Client: The target is ATP--cob(I)alamin adenosyltransferase from Burkholderia.

Target sequence: MTTRTTSTPALRIFDLREFPFVLMRNETIEDGYAARWEDEMQTLLRIGMPFVMIFPAGRPEEGHEDRKQRGLWLKQNREALAAICRALISIEPEPLEREAALERAPGIERAFGVPVEVAATLDEARRIALNRMTGAAEGSLVV

Starting minibinder: SFGLYDEPFWYAALDEAQRRLEERKRRYGVDPGDEAAVFARFFWDAFEEMAEEDERHRRRYGR

In silico complex, binder last:
Amino acid sequence: MTTRTTSTPALRIFDLREFPFVLMRNETIEDGYAARWEDEMQTLLRIGMPFVMIFPAGRPEEGHEDRKQRGLWLKQNREALAAICRALISIEPEPLEREAALERAPGIERAFGVPVEVAATLDEARRIALNRMTGAAEGSLVV
Amino acid sequence: SFGLYDEPFWYAALDEAQRRLEERKRRYGVDPGDEAAVFARFFWDAFEEMAEEDERHRRRYGR
Repeated sequence: MTTRTTSTPALRIFDLREFPFVLMRNETIEDGYAARWEDEMQTLLRIGMPFVMIFPAGRPEEGHEDRKQRGLWLKQNREALAAICRALISIEPEPLEREAALERAPGIERAFGVPVEVAATLDEARRIALNRMTGAAEGSLVV
Repeated sequence: SFGLYDEPFWYAALDEAQRRLEERKRRYGVDPGDEAAVFARFFWDAFEEMAEEDERHRRRYGR
């Protein structure tokens, strides 16, 4: 009932049903997806409300063209994204993959200017996301 | 895997950025408050350089 008559922006790659938790839909990622990914990122920036981005497990393959296009967009929009994205959270259930992601997280955080977290489960990711939303608000009030 | 799907490519850029940061710290020093910004600049420079080199390789060899 609640979802029937309400118009919600039709985002394909990002799931906004739990906004401000933004989940990436891995199954929609295919060759050439970077153009739509970029459009949807611009929509999030246009909305201008703080959010946390969550990347579910199951890494899709990414071709050279998509990697280059996404990377250039992320470089060019680093400051805009960092202003409203409170964290990037990867879900890695496999212990070795999770440990590797945790090792890389500080470098990625420095490169993107956004806190980077790694969780083992979606429930953990949601808890981290909530902390990042409330912690960012507290940071804004002090100093 | 923070949405970085081609891990070797992105990891190489992270490694190169760290190498450049350490060299700059040795030669000129880097204020601690600037270290993150300097690293980010080196990472994105390395990323672009590597992407351009990969593109030239693909054109030459048809990959």

Consultant: Every structure and binding outcome here is computed rather than measured.

Client: In the first trial, is binding gained or reduced with F39N and E55H?

Consultant: Sharply reduced, the predictions say. On the binder's second helix, F39 rests against target G107 and R110, while E55 forms a salt bridge with target K68. The swaps remove an aromatic ring and a negative charge, and no reliable pose emerges. Either could be responsible.

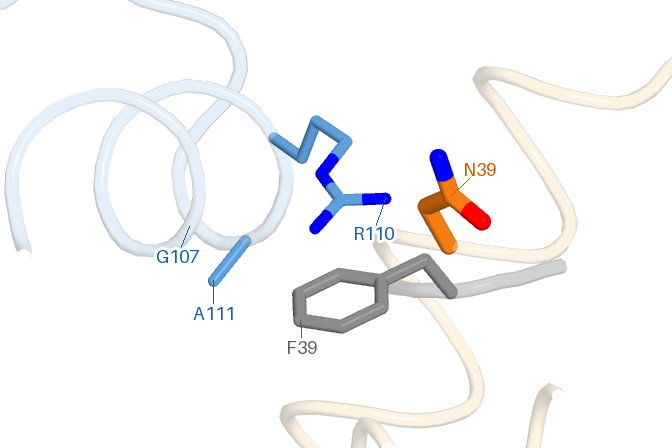
F39N overlaid on the parent's pose near target G107, R110 and A111, with the old side chain gray, the new orange and target residues blue. Each close-up shows one of several predicted models, with close polar atoms joined by dashes; the text follows the consensus of the predictions, so the two can differ.

Client: If we introduce F2P and E48P, should we expect improvement?

Consultant: No, expect a steep decline. F2, in the binder's opening loop, nestles among target F55, L88, I108 and F112, and E48 pairs with target K75. Proline supplies neither ring stacking nor charge, and may distort the second helix. The variant cannot be placed confidently.

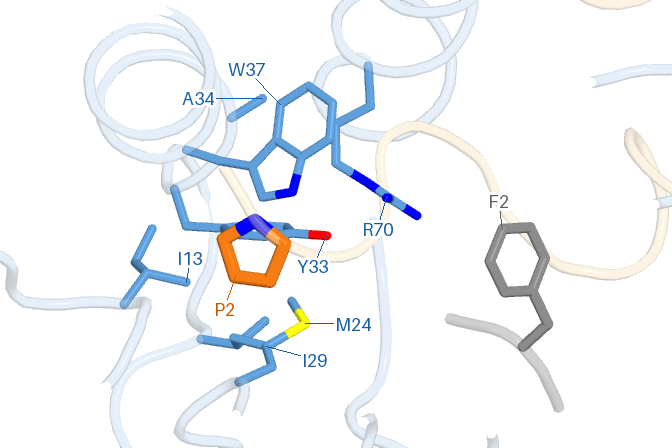
F2P overlaid on the parent's pose near target M24, I29, Y33 and R70.

Client: Would Y11W with A36W make a stronger or weaker candidate?

Consultant: Much weaker, in the model. Y11, on the first helix, leans on target R104, while A36, on the second, only grazes target R110. Either tryptophan might crowd the interface, but the pose is too uncertain to tell.

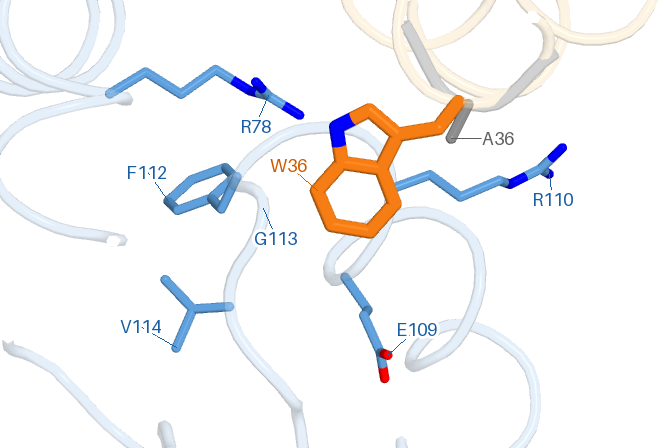
A36W overlaid on the parent's pose near target R78, R110 and F112.

Client: Say whether F9Y with A36M hurts or helps.

Consultant: It is predicted to hurt badly. F9, on the first helix, lies against target R67 and gains a hydroxyl, while position 36 gains a longer nonpolar chain. With no dependable pose, the cause stays open.

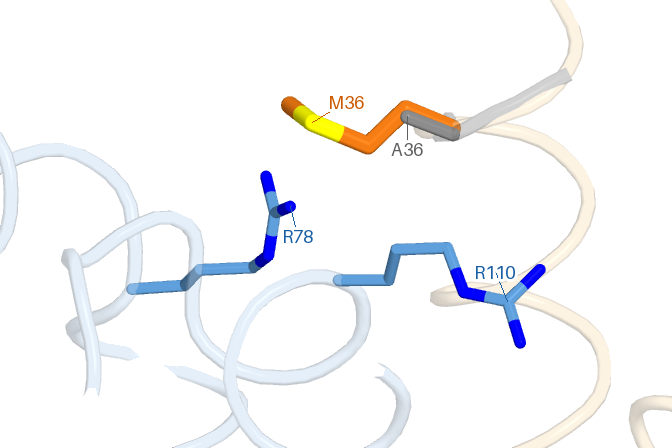
A36M overlaid on the parent's pose near target R78 and R110.

Client: Estimate whether E48N improves, impairs or maintains binding.

Consultant: It likely impairs it severely, with no convincing pose predicted. E48 touches target L72 and bridges to K75. Asparagine is shorter, neutral and less suited to helices, so reach, charge or helix stability may matter.

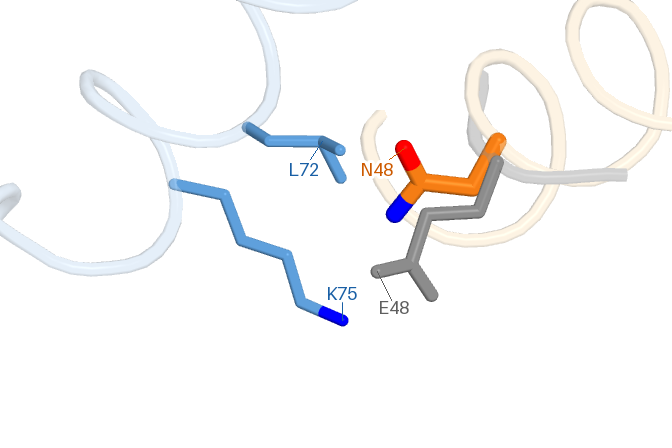
E48N overlaid on the parent's pose near target L72 and K75.

Client: Before I put A36D on the order sheet, does it hurt binding?

Consultant: No, it is predicted to help greatly. Where alanine hardly reaches target R110, aspartate forms a salt bridge, a plausible source of the gain. The opening loop also rearranges, with binder L4 leaving target I108 for M24, I29 and a backbone hydrogen bond to R70. This becomes the parent.

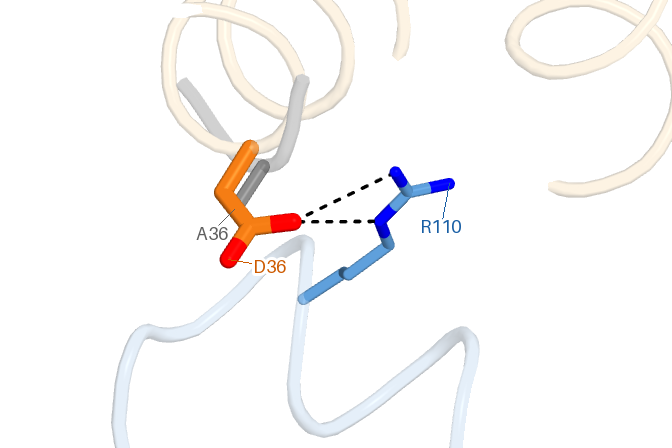
A36D beside target R110.

Client: Is binding gained or reduced with L4Y and F9D?

Consultant: Greatly reduced, by prediction. Y4 gives up leucine's contacts and merely brushes target R59, while D9 scarcely meets target R67 despite their opposite charges. The pose shifts, and binder E35 loses its salt bridge to target R110. Neither swap can be singled out.

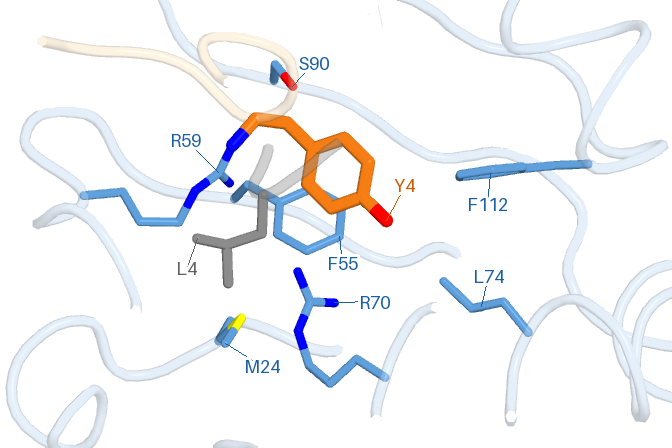
L4Y among target M24, F55, R59 and R70.

Client: Should we expect Y11K to improve the binder?

Consultant: No, expect a decline. Lysine still touches target R104, but sets a positive charge where an aromatic ring lay against arginine, probably a poorer match. Binder L4 also loses its recent contacts.

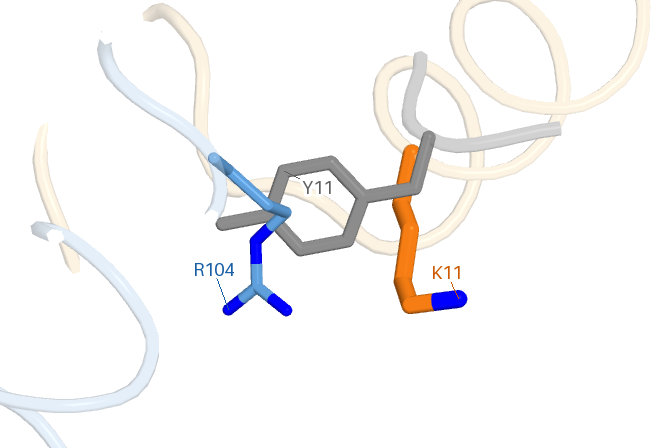
Y11K beside target R104.

Client: Would F9W be a stronger or weaker candidate?

Consultant: Far weaker, the model suggests. Tryptophan keeps target R67 and adds H64, so its own contacts don't explain the drop. Binder L4 again slips away from target M24 and I29.

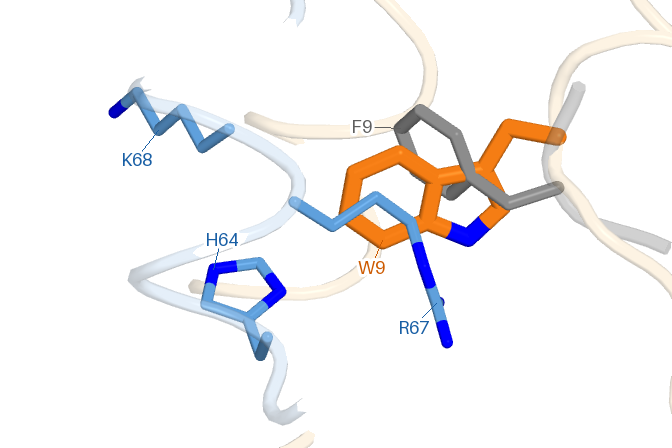
F9W near target H64, R67 and K68.

Client: Does E35Y hurt or help?

Consultant: It hurts predicted binding. On the second helix, E35 joins D36 in pairing with target R110. Tyrosine barely reaches that arginine, suggesting the second acid is useful.

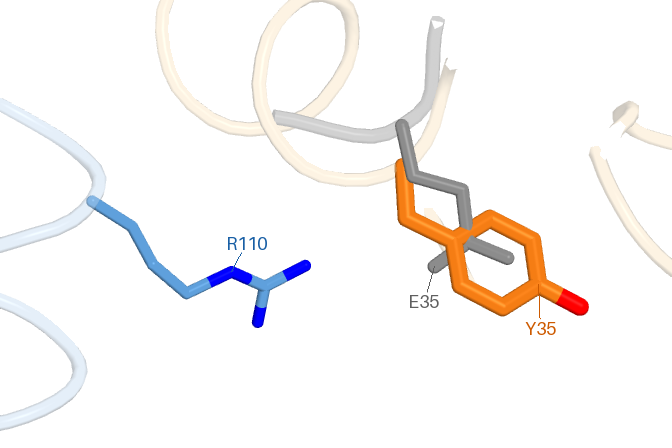
E35Y beside target R110.

Client: What is your estimate for F2L with F39Y?

Consultant: Binding is predicted to suffer heavily. In this parent, F2 lies against target E92, E97 and A101, whereas leucine sits at S90 and I108. Y39 retains target G107 and R110 and adds A111. These contacts don't reveal which swap costs more.

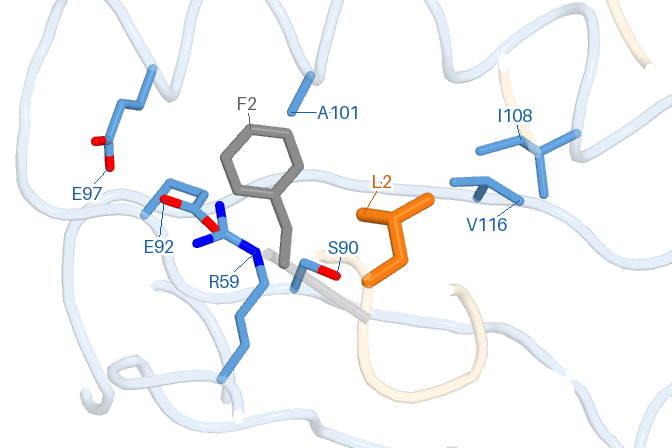
F2L near target S90, E92, A101 and I108.

Client: Before I order Y5T, does it hurt binding?

Consultant: Yes, predicted binding suffers. The parent's Y5, in the opening loop, fills the target's hydrophobic patch of F55, L88, I108, F112 and V116 and hydrogen-bonds to S90. Threonine just skims S90 and A101, and is probably too small to pack well.

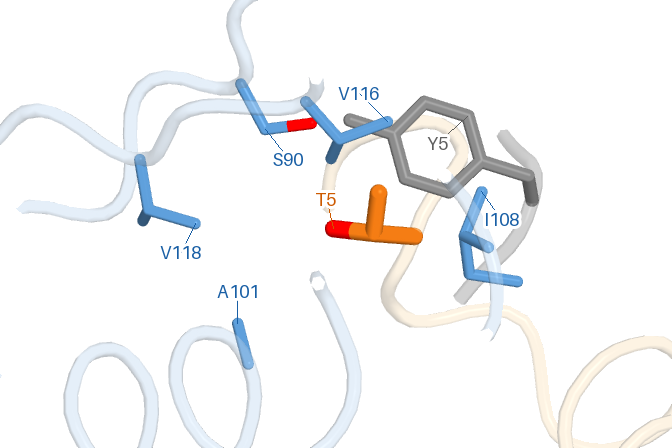
Y5T near target S90, A101, I108 and V116, with the parent overlaid on the new pose.

Client: Is binding gained or reduced with Y11Q and E35D?

Consultant: Much reduced, as modelled. Glutamine still meets target R104, though without a ring. Aspartate keeps the charge at 35 but hardly touches target R110, suggesting length matters there. Both could contribute.

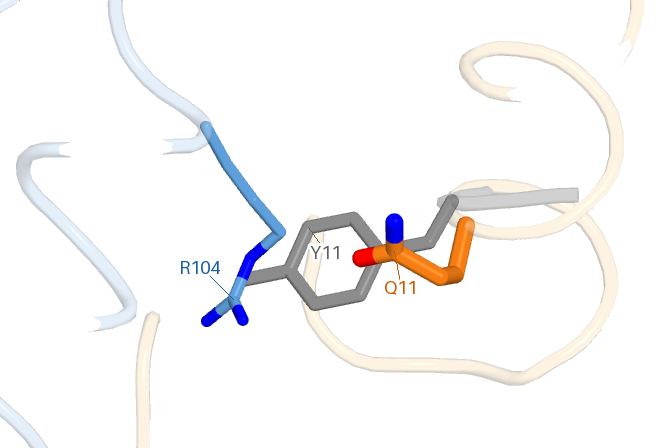
Y11Q beside target R104.

Client: If we introduce G3P and F39G, should the binder improve?

Consultant: No, expect it to decline. In the loop, proline settles against target F55, which glycine only grazed. G39, however, gives up the ring's packing on target G107 and R110 and may loosen the helix. Their effects can't be separated.

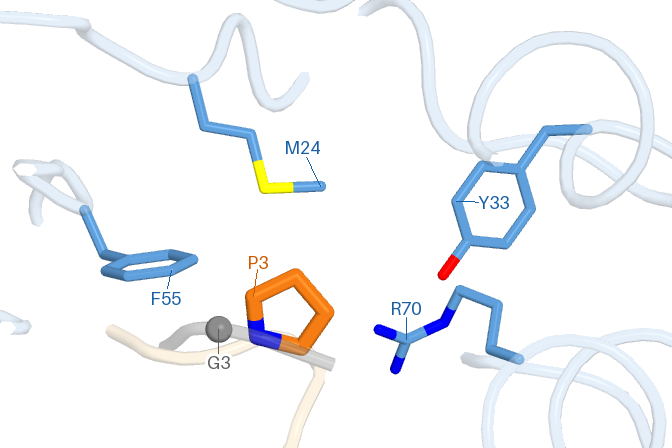
G3P near target M24, Y33, F55 and R70, with the parent overlaid on the new pose.

Client: Would Y5L be stronger or weaker?

Consultant: Neither; it is predicted to be about equivalent. L5 moves from the hydrophobic patch to target I29, P60 and E62, while binder L4 picks up target F112. Leucine may be large enough to pack elsewhere, unlike threonine. The parent stays.

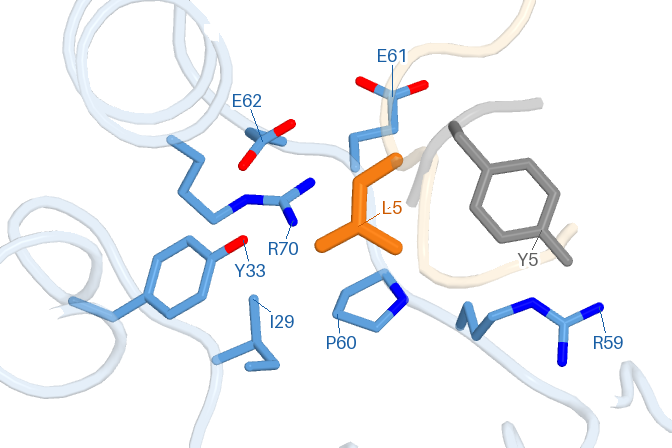
Y5L near target I29, P60 and E62, with the parent overlaid on the new pose.

Client: Say whether E7I with D54E hurts or helps.

Consultant: It helps, in the predictions. On the first helix, E7 bridges to target R67 but sits near the like-charged E62. Isoleucine drops both interactions and rests on target R59. On the second helix, E54 keeps aspartate's contact with target H64 and bridge to R67, though not the H64 hydrogen bond. Relieved repulsion may contribute, but neither swap is isolated. Binder L4 loses its M24 and I29 contacts here too, so that loss alone hardly explains earlier declines. Both swaps enter the parent.

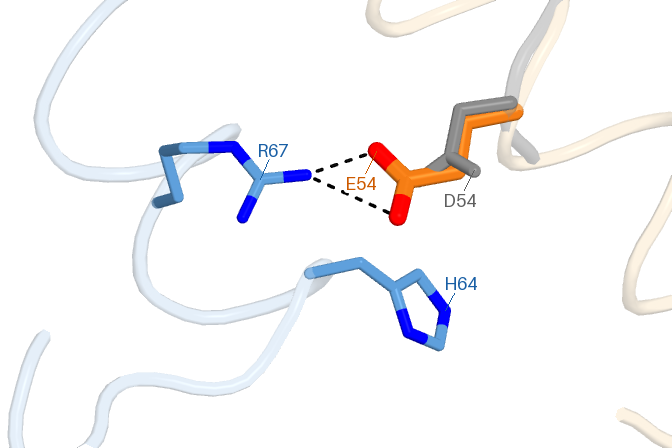
D54E beside target H64 and R67.

Client: Does A13V with A51E improve, impair or maintain binding?

Consultant: It likely improves it, going by the model. Position 13, on the first helix, has no lasting target contact with either residue. On the second helix, E51 keeps alanine's contact with target K68 and adds a salt bridge to R67. That is the visible explanation, though valine could act indirectly. Both are kept.

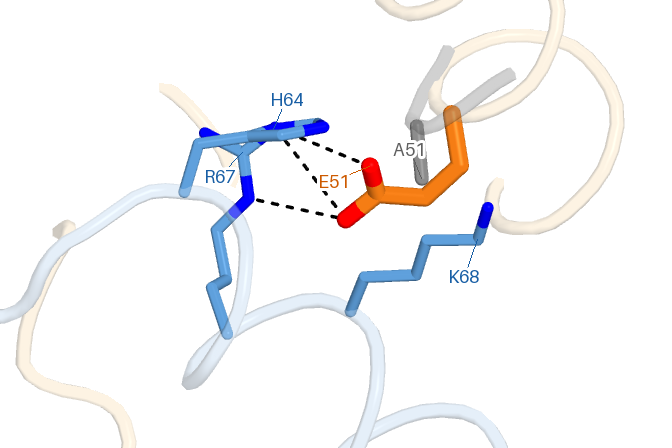
A51E near target H64, R67 and K68.

Client: Which design is best overall?

Consultant: This last one, carrying E7I, A13V, A36D, A51E and D54E. It is predicted to bind far better than the start, with a confidently modelled interface.

Final sequence: SFGLYDIPFWYAVLDEAQRRLEERKRRYGVDPGDEDAVFARFFWDAFEEMEEEEERHRRRYGR

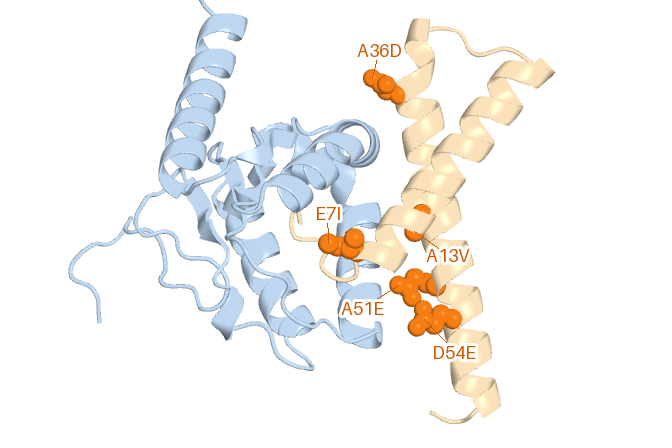
The final complex, with the target pale blue, the binder pale orange and side chains differing from the start as orange spheres.

Client: What does this target want from a binder?

Consultant: The predictions favor acids facing its basic residues: binder E35 and D36 at target R110, E48 at K75, and D6, E51 and E54 around R67. A36D is the clearest single gain, while replacing E35 or E48 with the neutral residues tried is costly. Near target E62, nonpolar I7 appears preferable to an acid, though that evidence comes from a paired swap.

They also favor keeping the aromatics: binder F9 on target R67, Y11 on R104, and, less certainly, F39 on G107 and R110. Binder W10, F43, W44 and F47 pack around target G71 and A111, but no trial varies them. The opening loop shifts between models and seems to need sizeable hydrophobic side chains, with F2 and L4 finally covering target I108, and tyrosine or leucine at position 5.

The predictions argue against a small polar residue at 5, lysine at 11, tryptophan at 9, and assuming that extra contacts mean tighter binding.